# Designing a minibinder for a PTS transporter subunit

The target is PTS glucose/sucrose transporter subunit IIB from Actinomycetes.

Target sequence: MADDRPEKILAALGGVDNVVEIEGCITRLRCELEDTSLVDEAALKAAGAMGVVKMGSAVQVIVGPEADTIASDIEDLM

Starting binder sequence: SRAKLERVRAKLNRLLRELPDDESLQVYRIELNQISGHIREAEEKLKQGMSERRFDRIMDNADDVLDLIDERLDAWEAANA

In silico complex, binder last:
Amino acid sequence: MADDRPEKILAALGGVDNVVEIEGCITRLRCELEDTSLVDEAALKAAGAMGVVKMGSAVQVIVGPEADTIASDIEDLM
Amino acid sequence: SRAKLERVRAKLNRLLRELPDDESLQVYRIELNQISGHIREAEEKLKQGMSERRFDRIMDNADDVLDLIDERLDAWEAANA
Repeated sequence: MADDRPEKILAALGGVDNVVEIEGCITRLRCELEDTSLVDEAALKAAGAMGVVKMGSAVQVIVGPEADTIASDIEDLM
Repeated sequence: SRAKLERVRAKLNRLLRELPDDESLQVYRIELNQISGHIREAEEKLKQGMSERRFDRIMDNADDVLDLIDERLDAWEAANA
């Protein structure tokens, strides 16, 4: 099976309707969300995230060195 | 490029030295090591022809993440003083 982390992460962030913007930054996904309360941190960790940081409407997901690739793959799902 | 690399590397090394051996901070120790590898890769690519502008952008992005880790360490220290 191909890597399904992008699909699982997008769903854990509340799905396409909740994600305004996402980009990779070194080890983190920088996400702008409509409603940060929709974030499922357990699902993010199950999808391979190492941690989640919420800062207002912004959320950073620590995913490791493949952050740019994962962000690009998530953008393709949107 | 050289001065920016040295400042980022110094900050990285300081954080690695100062990060407490605490379970709540272990994710950041792992992240610091991942950033170190990323910087080393960028350094190698610069030698192989990566533009200085692209290299500087990677350093700026690394610096931003290091600042966020530093802020988390500051908060941990305040809570555990």

Nothing here has been measured: all structures and effects on binding are computed predictions.

## Helices 2 and 3 around the target's Thr27 and Arg28

Problem: In the starting design, the first reference, binder Gln34 on helix 2 rests against target Met50 and Pro65. Does Q34L help or harm predicted binding?

Solution: It harms it, so Gln34 stays. Leucine meets target Thr27 instead, and binder Ile30 loses target Met50. New contacts from helix 3 apparently fail to compensate.

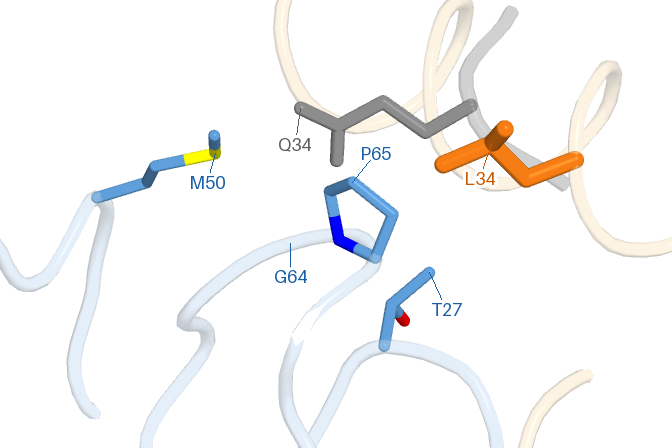
Q34L near target Thr27, Met50 and Pro65, with the old side chain gray, the new one orange and target residues blue. Here and below, any dashes link polar atoms that lie close in one sampled model; the text goes by what most predictions agree on, which may be fewer bonds.

Problem: Binder Tyr28 and Leu68 graze target Arg28 and its neighbours, binder Ala62 grazes target Ile26, and binder Arg72 has no steady partner. Would Y28F, A62V, L68A and R72E make a stronger or weaker binder?

Solution: Much stronger, by prediction, and this candidate becomes the reference. Glu72 forms a salt bridge with target Arg28 and touches target Val53, while Val62 settles against target Ile26. Binder Val65 gains target Cys25; Phe28 and Ala68 make only light contact. Complementary charge and fuller hydrophobic packing probably help, though no substitution can be credited alone.

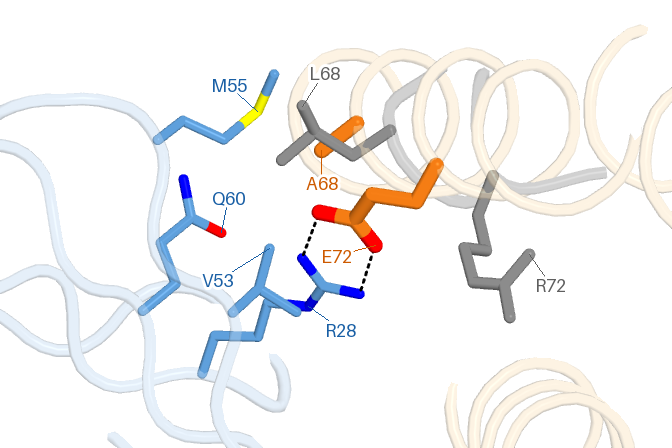
L68A and R72E with target Arg28, Val53, Met55 and Gln60.

Problem: Binder Glu31 hydrogen-bonds to target Thr27, pairs with target Arg28 and lies against target Ile62. The binder's Gln34 touches target Pro65, while its Ile58 and Ala68 make faint contacts. Do E31F, Q34R, I58L and A68V weaken the interaction?

Solution: Yes, the predicted interaction weakens greatly, and no reliable binding arrangement emerges. Phenylalanine cannot replace glutamate's polar bonds, one plausible cause among the four changes.

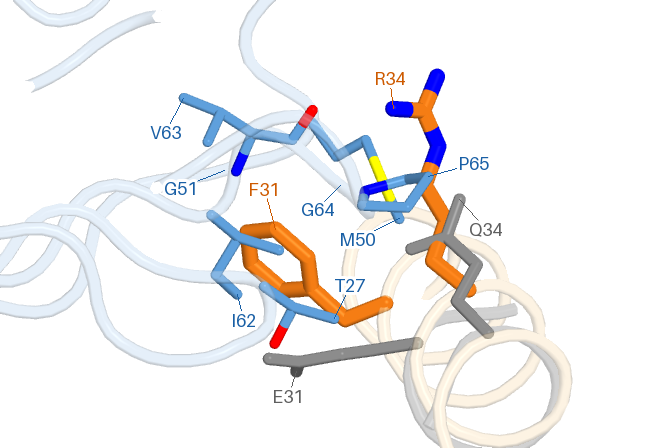
E31F and Q34R overlaid on the reference pose, near target Thr27, Met50, Ile62 and Pro65.

Problem: Besides Glu31's polar bonds, the binder brushes target Ile26 with Ile35 and Ile58, and target Arg30 with Asp64. What is the call on E31D, I35L, I58V and D64L: keep, cut or indifferent?

Solution: Cut; predicted binding worsens sharply. The candidate cannot be placed with confidence. Aspartate keeps the charge but may lack the reach, and the other changes could add to the loss.

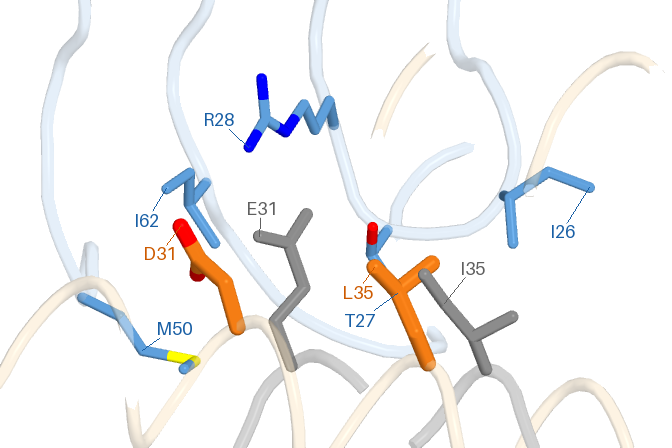
E31D and I35L overlaid on the reference pose, near target Ile26, Thr27 and Arg28.

Problem: On binder helix 2, Glu23 skims target Lys45, Phe28 skims target Arg28 and Ile62, Ile30 covers target Met50, and Glu31 bonds to target Thr27 and Arg28. Do E23D, F28I, I30N and E31D help or harm?

Solution: They harm predicted binding badly, leaving the binder's position uncertain. Shortening Glu31 while putting a polar asparagine beside methionine may undermine both polar and hydrophobic contacts.

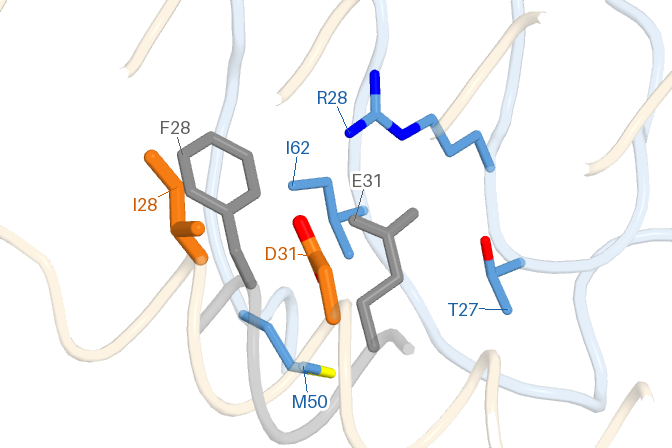
E31D and F28I overlaid on the reference pose, near target Thr27, Arg28, Met50 and Ile62.

## Helix 1 and the later turns of helix 2

Problem: Binder Glu18, on helix 1, has no lasting contact with the target. Would E18R give a stronger or weaker binder?

Solution: Neither; predicted binding is comparable, and the reference stands. Arginine also finds no partner, which probably explains why the charge reversal is tolerated. Binder Phe28 gains firmer contact with target Ile62, without evident benefit.

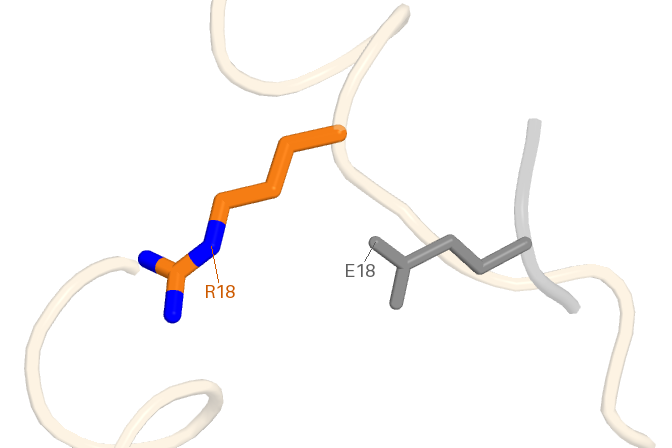
E18R, with no target residue close enough to draw.

Problem: Binder His38, on helix 2, leans on target Ile26. Does H38E weaken the interaction?

Solution: No, the modelled interaction tightens, and this candidate becomes the reference. Glu38 leans on the same isoleucine, so the contacts do not explain the gain. Negative charge may suit a target surface bearing Arg28 and Arg30, although no new salt bridge appears.

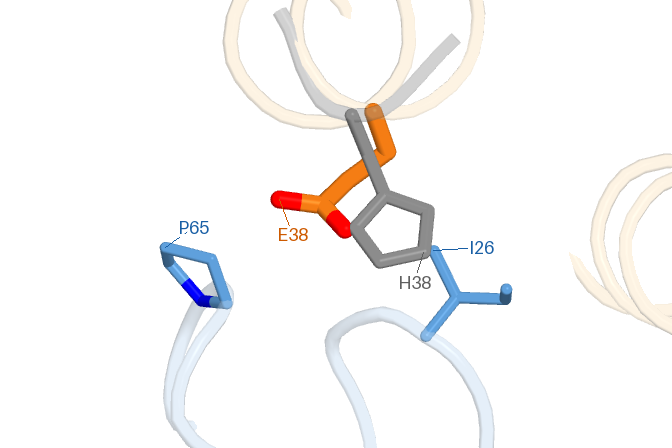
H38E with target Ile26 and Pro65.

Problem: Binder Gln34 sits against target Pro65. Is Q34M one to keep, cut or regard with indifference?

Solution: Indifference; computed binding is flat, and Gln34 remains. Methionine retains target Pro65 and adds target Met50 and Gly64. An unbranched chain may fit here better than the earlier leucine, but extra contacts do not guarantee a gain.

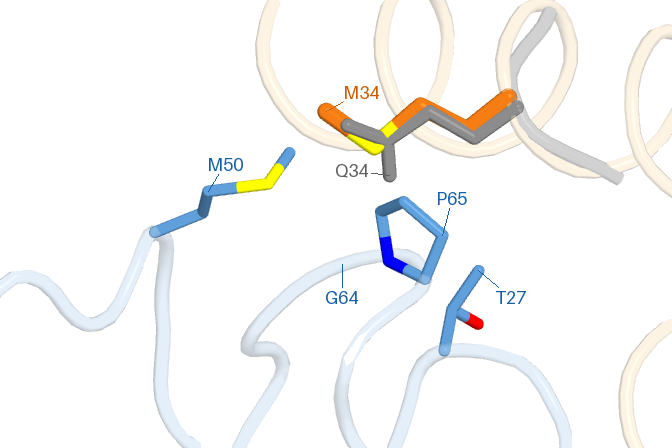
Q34M with target Thr27, Met50, Gly64 and Pro65.

## Across the target's Ile26 loop and neighbouring strands

Problem: Binder Val65 nestles against target Cys25, Ile26 and Arg28. The binder's Ile35 and Asp64 touch the target lightly, and its Ala75 has no steady contact. Do I35W, D64Y, V65K and A75I help or harm?

Solution: They do great harm to predicted binding, and no dependable pose is found. Lysine brings positive charge toward target Arg28, and the other, bulkier replacements may crowd the interface.

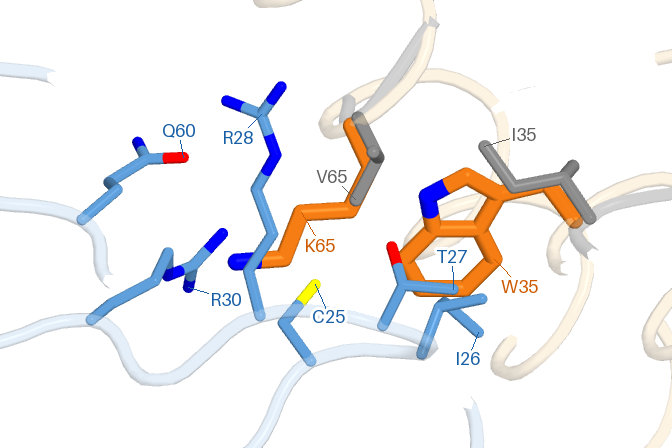
V65K and I35W overlaid on the reference pose, near target Cys25, Ile26, Thr27 and Arg28.

Problem: The binder meets target Met50 with Val27, target Thr27, Arg28 and Ile62 with Glu31, target Pro65 with Gln34, and target Cys25 and Ile26 with Asn61. Would V27F, E31G, Q34N and N61E make it stronger or weaker?

Solution: Far weaker, in the prediction. The pose shifts: binder Asn34 and Glu38 hydrogen-bond to target Thr27, binder Glu38 and Glu61 pair with target Arg28, and Phe27 adds target Lys45. However, binder Val62 and Val65 both lose target Ile26. The new bonds seem a poor exchange for that packing and the Glu31 side chain.

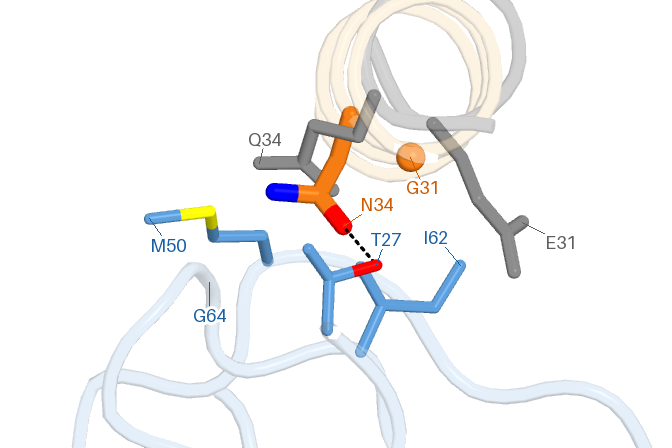
Q34N and E31G with target Thr27, Met50, Ile62 and Gly64.

Problem: Binder Val65, on helix 3, contacts target Cys25, Ile26 and Arg28. Does V65A alone weaken the interaction?

Solution: Yes, it is predicted to weaken it severely. Alanine holds none of those contacts. Valine's two extra methyl groups probably fill space against the target that the smaller side chain leaves empty.

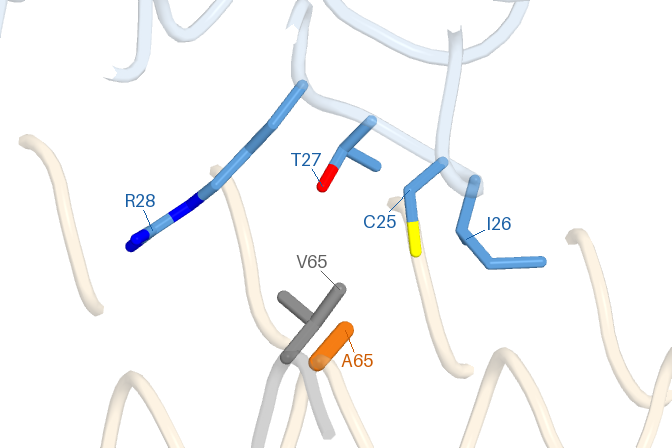
V65A with target Cys25, Ile26, Thr27 and Arg28.

Problem: Binder Ala75, late in helix 3, has no consistent target partner. What is the call on A75Y: keep, cut or indifferent?

Solution: Cut; expected binding falls steeply, with no trustworthy placement of the binder. The existing contacts offer no explanation. A large ring might obstruct the target's approach or disturb the binder's own helices.

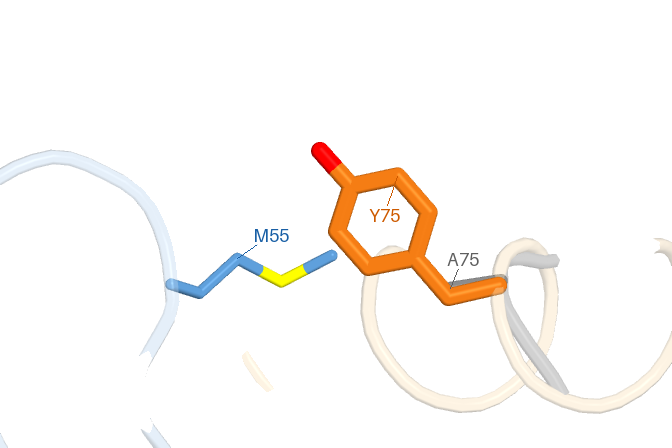
A75Y overlaid on the reference pose, near target Met55.

Problem: Binder Glu31 bonds to target Thr27 and Arg28 while touching target Ile62. Does E31D by itself help or harm?

Solution: It harms predicted binding greatly, and the complex has no convincing arrangement. Aspartate has the same charge but is one methylene shorter, so reach and geometry appear essential. This substitution could by itself account for the losses in both earlier candidates containing it.

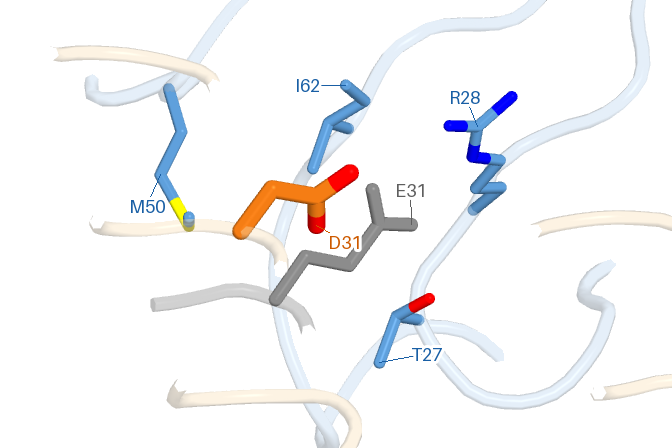
E31D overlaid on the reference pose, near target Thr27, Arg28, Met50 and Ile62.

## Helix 3 and the target's strands

Problem: The binder lightly touches target Arg28 with Phe28 and Ala68, target Ile26 with Ile58, and target Met55 with Glu71. Would F28Y, I58L, A68L and E71N make it stronger or weaker?

Solution: Much weaker, as modelled. The binder docks differently, with Tyr28 on target Thr27, Leu58 on target Met55 and Leu68 on target Gly51 and Ile62; Asn71 has no steady partner. Two substitutions restore starting residues, hinting that the smaller side chains at 28 or 68 matter, but neither is isolated.

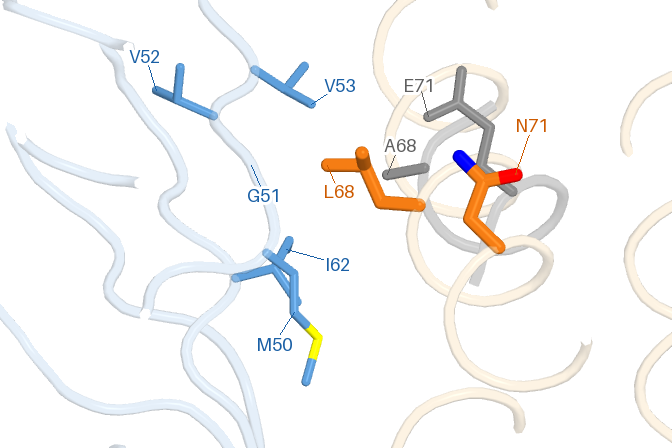
A68L and E71N with target Met50, Gly51, Val53 and Ile62.

Problem: Binder Glu71 only just reaches target Met55. Does E71F weaken the interaction?

Solution: No, the predicted interaction is essentially unaffected, and Glu71 is retained. The ring rests on target Met55, while binder Phe28 and Gln34 gain packing against target Ile62 and Met50, respectively. This position may be too peripheral for added hydrophobic contact to pay.

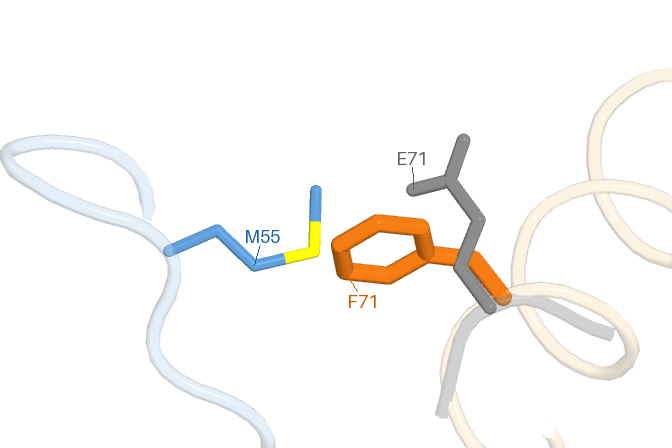
E71F with target Met55.

Problem: Binder Asn61 lies against target Cys25 and Ile26, while binder Ile35, Asp64 and Ile69 skim the target between Ile26 and Arg30. Are I35V, N61I, D64L and I69V a keep, a cut or a matter of indifference?

Solution: A cut; computed binding is far worse. The binder adopts another pose, with Ile61 on target Val53, Met55 and Gln60, and Leu64 on target Gly51. Replacing two polar residues may create a hydrophobic patch that favors a different alignment.

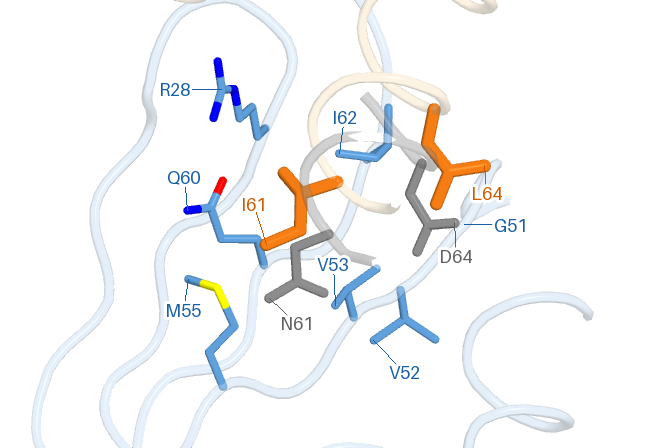
N61I and D64L with target Gly51, Val53, Met55 and Gln60.

Problem: Binder Asp64 makes only glancing contact with target Arg30. Does D64L alone help or harm?

Solution: It harms predicted binding heavily. Leucine lands on target Met55 in a different pose, so this one change suffices to rearrange the modelled complex. Aspartate may help orient the binder through its charge, or by keeping this spot polar.

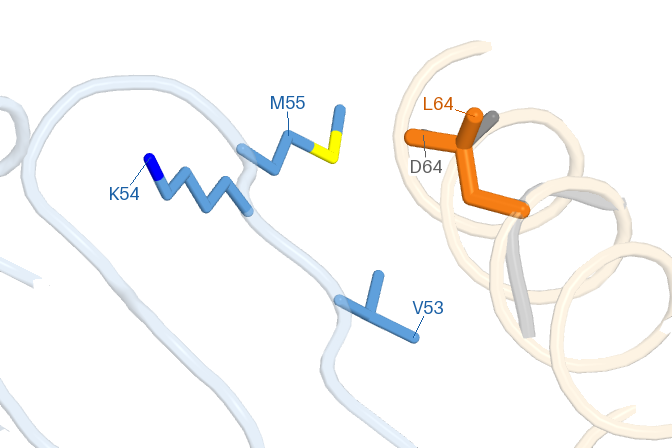
D64L with target Val53, Lys54 and Met55.

Problem: Binder Glu71 sits at the fringe of target Met55. Would E71Q give a stronger or weaker binder?

Solution: Neither; expected binding is much as before, and the reference is unchanged. Glutamine makes no stable contact. Together with the phenylalanine result, this suggests that the charge here contributes little.

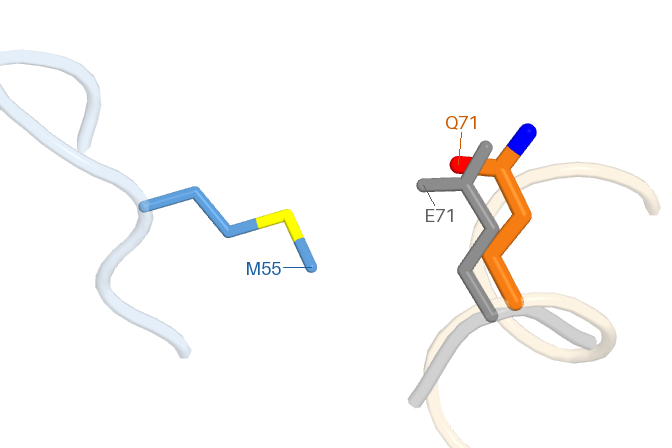
E71Q with target Met55.

## The start of helix 2

Problem: In the current reference, binder Glu23 forms a salt bridge with Lys45 on a target helix. Does E23S weaken the interaction?

Solution: No, predicted binding is essentially unchanged, and the substitution is not carried forward. Serine loses the bridge and gains no partner. An ion pair at the rim may be worth little because water competes for both charges.

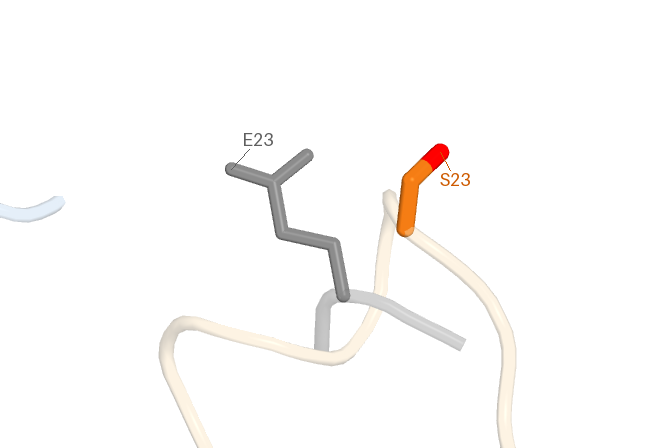
E23S, with no target residue near enough to draw.

## The interface as a whole

The best design overall carries Y28F, H38E, A62V, L68A and R72E. It is predicted to bind far better than the start, through a confidently modelled interface.

Final binder sequence: SRAKLERVRAKLNRLLRELPDDESLQVFRIELNQISGEIREAEEKLKQGMSERRFDRIMDNVDDVLDAIDEELDAWEAANA

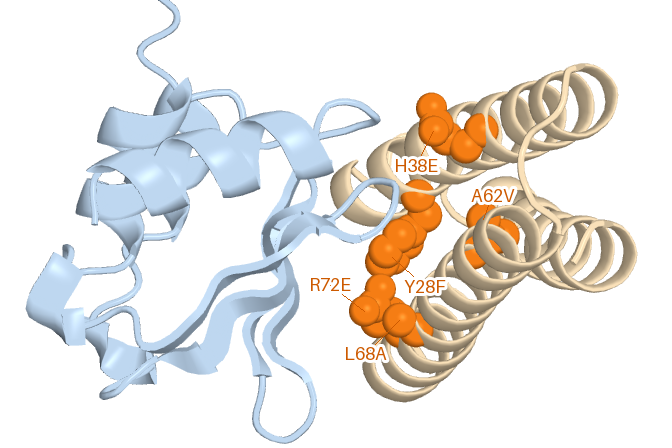
The final complex, with the target pale blue, the binder pale orange and side chains that differ from the start as orange spheres.

The predictions favor a binder that surrounds target Ile26 with close packing and meets target Arg28 with acidic side chains. The clearest needs on the binder are a full-length glutamate at 31, reaching target Thr27 and Arg28, and valine's hydrophobic bulk at 65. Binder Asp64 also matters despite its light contact, and glutamate is preferred to histidine at 38. Phe28, Val62, Ala68 and Glu72 are favored as a group, with Glu72 supplying another bridge to target Arg28. Binder Val27 and Ile30 cover target Met50, and binder Asn61 meets target Cys25 and Ile26, though none is tested alone.

Binder positions 18, 23 and 71 tolerate the single substitutions tried, and 34 accepts methionine. The predictions argue against shortening 31 or 65, placing leucine at 34 or 64, or putting a bulky tyrosine at 75.